The target is a bacterial DNA-binding protein, or possibly one domain of it. The site of interest is a largely helical surface that mixes positively charged, polar and aromatic side chains.

Target sequence: MSDSDDTVGQDFDEAVNMTAKQLSDWLETDESQSVGQDDGGESVGHRSGRHIVEILQKKKGERTDSDQEHMRKVVGYVHRHLAQRPDGDVTETRWRYSLMNWGHDPLKD

Starting minibinder, 69 residues: SSEVVEEVAEIVAEKNPDIKENQDDIEFLRNVLENYAEKKISDEEFSKKMKSFVEDAEEIVKYYKSKLQ

Co-folded model of the target and the binder:
């Protein structure tokens, strides 16, 4: 088994600090749906969040190749956006809301 | 200007396709480029942030700086 498979799973578990329930509840809020908006459709981040919930609800042995690919994208997204933390109180920022769609709440760390 | 920001954002998206399809990534990348042009972040901070978007950021950073002069 390649090192990249083990690394992706470990990095994903570290990057996603919200539970399936916390993320699922978050995705129903107006705030979650307000960020990353495109031309009237569901944002990439919101779709990502729904996929992350599905991954979190599976046993690790049930994760598909498609799940693994998405986990790689989640790790990349979280790492890129943690580097973009704005100054001051981040509680009600588009930065935090976008990260939460990808399963990471920076206020939990 | 917004034209240089857009040009550099497209170069980054070509180097990292995950960014190209993600409006959140595009928005944050534009903010980083604008903040640097407005002198709101240091050279060191700018380079660090650009490396988060693309592994080989040095060439892009040099290009952007040349366009701001």
């Amino acid at each position: 088994m390649s090192d990249s498979d083990d690394t992706v799973g470990q990095d994903f578990d570290e990057a996603v600090n919200m539970t399936a329930k916390q993320l699922s509840d978050w995705l129903e809020t107006d705030e979650s749906q307000s960020v990353g908006q495109d031309d009237g459709g569901e944002s990439v981040g919101h779709r990502s969040g729904r996929h992350i919930v599905e991954i979190l609800q599976k046993k690790k042995g049930e994760r598909t190749d498609s799940d693994q690919e998405h986990m790689r994208k989640v790790v990349g997204y979280v790492h890129r956006h943690l580097a973009q933390r704005p100054d001051g109180d981040v509680t009600e920022t588009r930065w935090r809301y976008s990260l939460m769609n990808w399963g990471h709440d920076p206020l939990k760390d | 200007s917004s034209e240089v920001v857009e040009e550099v954002a497209e170069i980054v998206a070509e180097k990292n396709p995950d960014i190209k399809e993600n409006q959140d990534d595009i928005e944050f990348l534009r903010n980083v480029l604008e903040n640097y042009a407005e002198k709101k972040i240091s050279d060191e901070e700018f380079s660090k942030k650009m490396k988060s978007f693309v592994e080989d950021a040095e060439e892009i950073v040099k290009y952007y700086k040349s366009k701001l002069q």

In the starting model, binder D18 and D25 form salt bridges with target R72 and R80, respectively. Binder N22 and D24 lie against target Y77, while binder F28, K49 and F53 gather around target Q84. All structures here are computed, and the effect of each edit is inferred from a prediction of the interface, with nothing measured.

## Mutant 1: D24N and D25I

In binder helix 3, D24 hydrogen-bonds to target Y77. Its neighbour D25 also touches Y77, pairs with target R80 and hydrogen-bonds to target H81. What happens when D24N and D25I neutralize both?

Result: The mutant ranks far worse than the start, which remains the running best. It cannot be placed reliably on the target. Losing the salt bridge is a plausible cause, but the two edits cannot be separated.

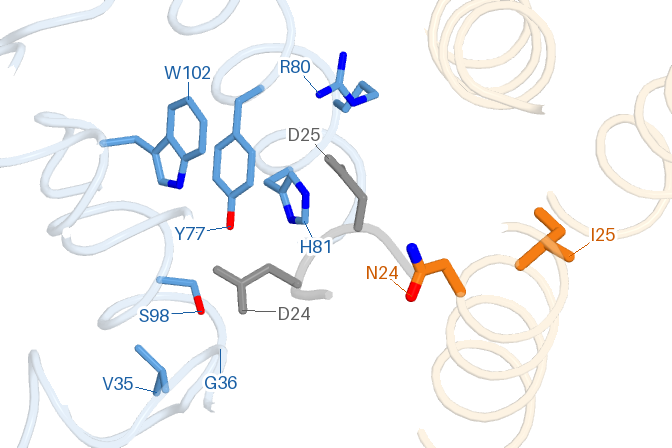
D24N and D25I overlaid on the earlier pose near target Y77, R80 and H81, with old side chains gray, new ones orange and target residues blue. Only one of the repeated predictions is pictured each time, with dashes for its possible hydrogen bonds; the discussion ignores those that don't recur across predictions.

## Mutant 2: D18Y

Binder D18, in helix 2, pairs with target R72. Aromatic rings can stack against arginine, so how does D18Y fare?

Result: A large predicted loss, with no dependable binding geometry. A neutral ring apparently cannot stand in for the attraction between opposite charges.

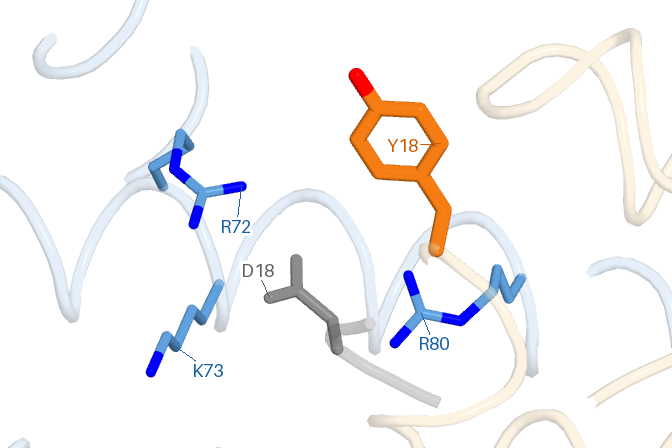
D18Y overlaid on the earlier pose, with target R72, K73 and R80.

## Mutant 3: N22M and D24S

Binder N22, in a loop, rests on target Y77, the same ring that binder D24 touches and hydrogen-bonds to. What comes of a longer, nonpolar side chain in N22M combined with a shorter one in D24S?

Result: The pair is expected to reduce affinity sharply, and the binder's position becomes uncertain. Either edit may disturb the fit around target Y77.

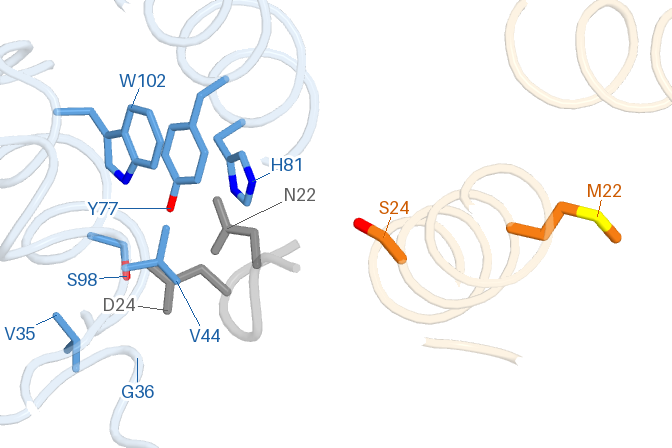
N22M and D24S superimposed on the earlier pose near target G36, V44 and Y77.

## Mutant 4: D18H

D18H puts a polar ring where the binder's aspartate meets target R72. Histidine is smaller than tyrosine and can accept a hydrogen bond. Is that a useful exchange?

Result: It ranks far worse than the running best, and no convincing complex emerges. Histidine is usually neutral, so the missing negative charge may again matter.

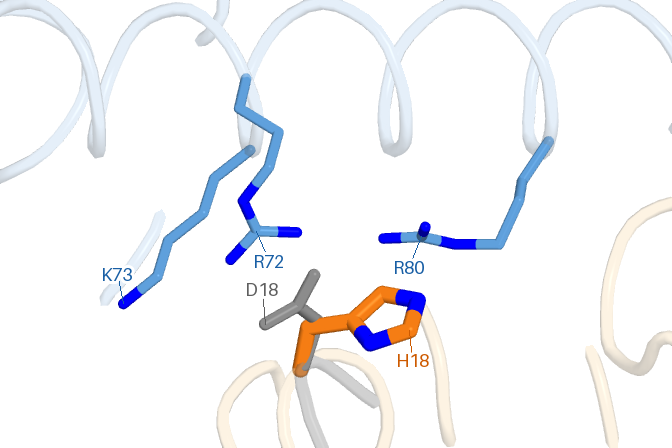
D18H placed on the earlier pose beside target R72, K73 and R80.

## Mutant 5: N16G

Binder N16 sits in the loop before helix 2 and only grazes target R80. What does removing its side chain with N16G do?

Result: The predicted loss is large, and the docking is unresolved. So faint a contact does not explain this. Glycine may loosen the loop that positions binder D18.

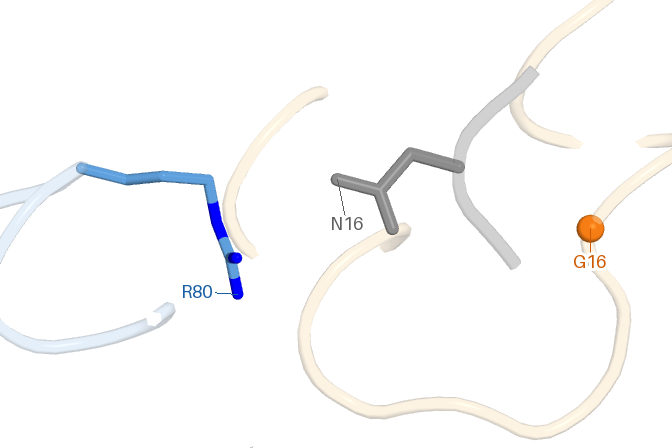
N16G overlaid on the earlier pose, with target R80.

## Mutant 6: N16T

N16T keeps a small polar side chain at this binder loop position, on the fringe of target R80. Does threonine behave differently from glycine?

Result: It too ranks far worse than the running best, with no trustworthy placement. Added flexibility cannot account for both mutants. Perhaps asparagine supports a particular loop shape that neither replacement reproduces.

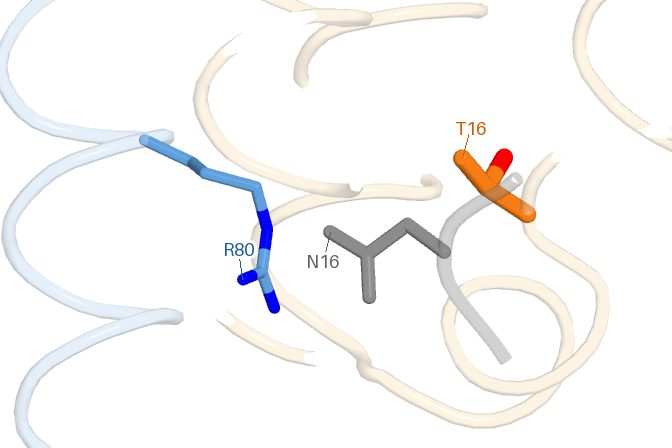
N16T superimposed on the earlier pose beside target R80.

## Mutant 7: D18E

D18E preserves the charge that binder D18 offers target R72 and lengthens the side chain by one methylene group. How does the site respond?

Result: Affinity is expected to fall steeply, and the modelled arrangement is unreliable. Charge alone seems insufficient. The reach of aspartate, or its fit to the local binder backbone, probably matters too.

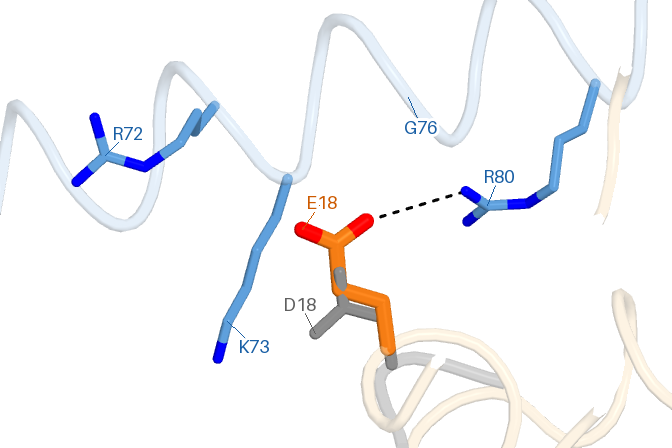
D18E with target R72, K73, G76 and R80.

## Mutant 8: F28W and F53Q

Binder F28, in helix 3, contacts target H81, Q84 and W95, while F53, in helix 4, leans on target R80 and Q84. What if F28W enlarges the first ring and F53Q trades the second for an amide?

Result: The mutant ranks worse and has no well-defined position on the target. Crowding by tryptophan or loss of the phenylalanine packing at position 53 could each be responsible.

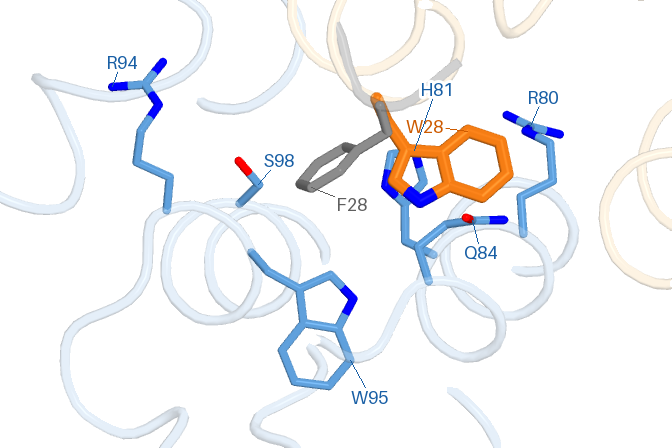
F28W overlaid on the earlier pose among target H81, Q84, R94 and W95.

## Mutant 9: D18Y and D25M

Binder D18 pairs with target R72, and binder D25 engages target Y77, R80 and H81. How do the larger, uncharged side chains of D18Y and D25M compare?

Result: A large predicted loss, without a credible docking, leaves the start as the running best. D18Y alone already ranks far worse, so this says little about D25M.

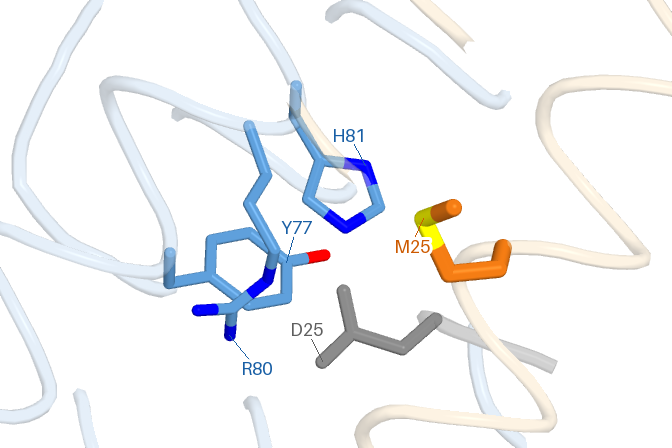
D25M placed on the earlier pose near target Y77, R80 and H81.

## Mutant 10: F28M

The ring of binder F28 lies against target H81, Q84 and W95. What happens when F28M substitutes a slimmer, flexible, still nonpolar side chain?

Result: The mutant ranks far better and becomes the running best. M28 keeps contact with target H81 and Q84 but leaves W95, and binder D25 no longer packs against H81. These lost contacts do not explain the predicted gain. Methionine may adapt to a space that holds a rigid ring awkwardly.

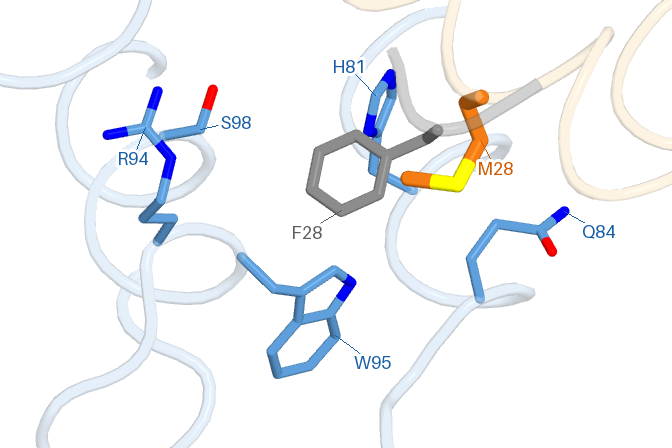
F28M among target H81, Q84, R94 and W95.

## Mutant 11: D18L

With F28M carried forward, binder D18 still forms its salt bridge to target R72. Leucine branches much as aspartate does but is nonpolar. How does D18L rank?

Result: Far worse than the running best, with the binder's placement in doubt. A similar outline without the carboxylate seems a poor match for arginine.

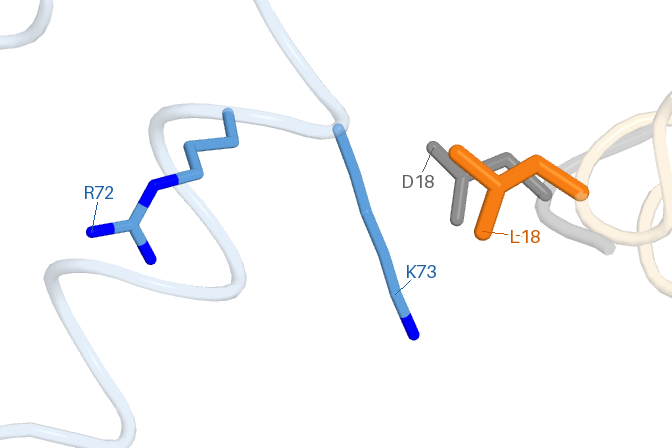
D18L beside target R72 and K73.

## Mutant 12: I19V and S52A

Binder I19, in helix 2, rests against target R80. In the running best, S52 of helix 4 just brushes target R80, A83 and Q84. What follows when I19V and S52A trim both side chains?

Result: The edits are expected to enhance affinity, and both join the running best. V19 still meets R80 and A52 keeps the same light contacts, while binder K49 loses a hydrogen bond to target Q84. A better fit around R80 or alanine's preference for helices could help, but neither edit can be credited alone.

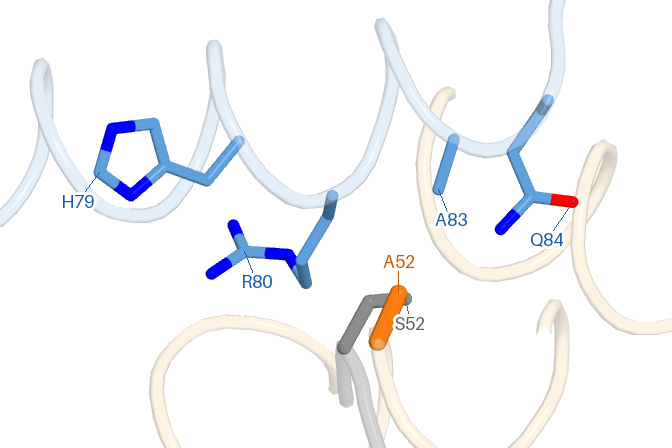
S52A with target H79, R80, A83 and Q84.

## Mutant 13: D18M

D18M exchanges the binder's acidic partner for target R72 for a long, pliable side chain. Does methionine suit this position?

Result: The mutant ranks far worse than the running best. M18 settles against target K73, and the salt bridge is gone. Nonpolar contact with a lysine is probably weak compensation for the charge pair.

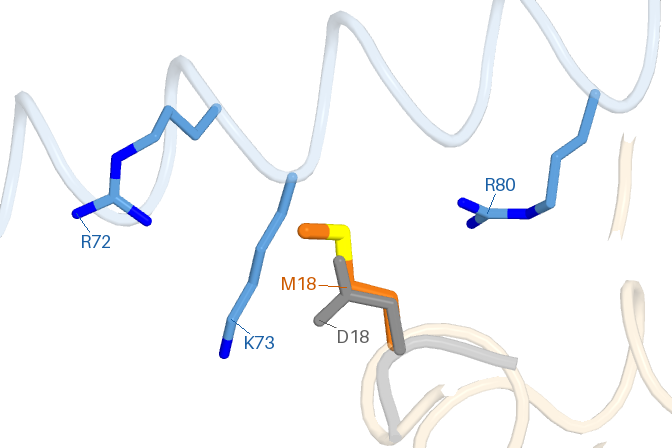
D18M near target R72, K73 and R80.

## Mutant 14: A52G

Binder A52 makes only glancing contact with target R80, A83 and Q84. What does a further trim, A52G, bring?

Result: It is expected to reduce affinity greatly, so alanine stays. G52 retains just a faint touch on R80. Glycine may destabilize helix 4, and it also removes a methyl group that could help seat the helix on the target.

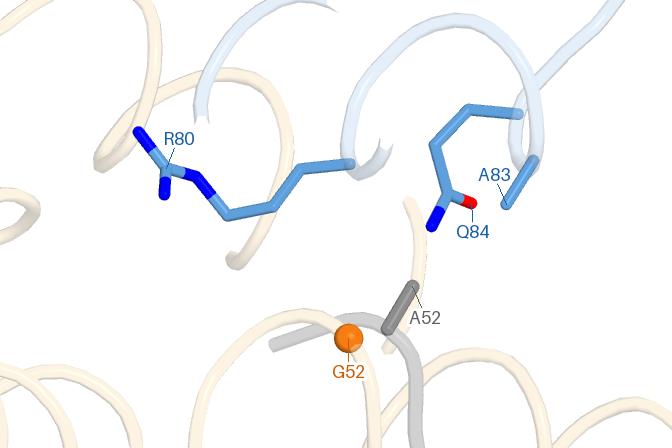
A52G facing target R80, A83 and Q84.

## Mutant 15: Q23P

Binder Q23, at the start of helix 3, is in marginal contact with target Q37. Q23P introduces a ring that restricts the backbone and removes its amide hydrogen. What is the effect here?

Result: A predicted gain makes this the running best. P23 nestles against target Q37 and V44, although binder D24 gives up its hydrogen bond to target Y77. Proline often suits the first turn of a helix, where that amide hydrogen is not needed, so both rigidity and new packing may contribute.

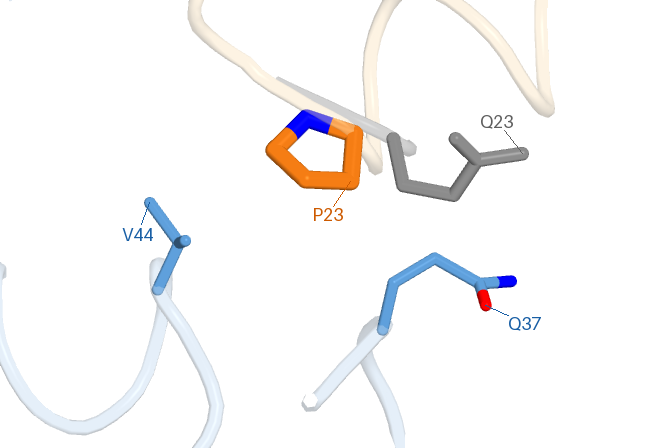
Q23P with target Q37 and V44.

## Mutant 16: A13M

Binder A13, in helix 1, has no consistent contact with the target. Does the longer reach of A13M change anything?

Result: The mutant ranks about the same, and the edit is not kept. M13 finds no lasting target contact either, which probably explains the unchanged prediction.

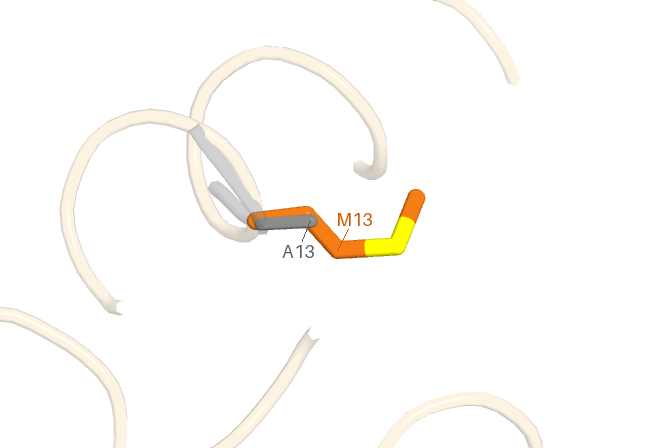
A13M, with no target residue near enough to be drawn.

## What the predictions favor

The best design overall is mutant 15, which carries I19V, Q23P, F28M and S52A. It ranks far better than the start, and its interface is predicted with confidence.

Final sequence: SSEVVEEVAEIVAEKNPDVKENPDDIEMLRNVLENYAEKKISDEEFSKKMKAFVEDAEEIVKYYKSKLQ

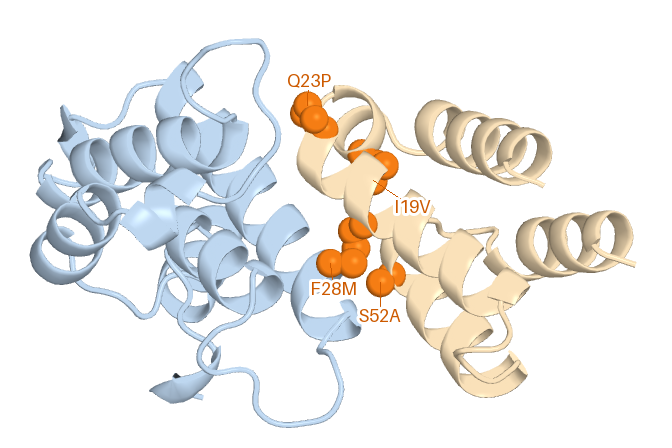
The final complex, with the target pale blue, the binder pale orange and side chains that differ from the start as orange spheres.

The predictions favor acidic binder residues facing the target's basic ones. In the final model, binder D18 pairs with target R72, E21 with K73, and D25 with R80, with D25 also hydrogen-bonding to target H81. The case for aspartate is strongest at position 18, where tyrosine, histidine, leucine, methionine and even glutamate all rank far worse. It is less direct at position 25, which changes only alongside other edits, and E21 is untested.

Around these charges, the favored packing comes mostly from modest nonpolar side chains: a flexible methionine at binder position 28 against target H81 and Q84, and a proline at 23 against target Q37 and V44. Valine at 19 and alanine at 52, favored as a pair, meet target R80. Binder F53 and K49 lie against target Q84, binder N22 and D24 cover target Y77, and binder D24 and E27 hydrogen-bond to target Q37, though no single edit tests these residues.

The predictions argue against glycine at binder position 52 and against combining F28W with F53Q, N22M with D24S, or D24N with D25I. They also favor keeping asparagine at 16, a position that hardly reaches the target yet tolerates neither glycine nor threonine.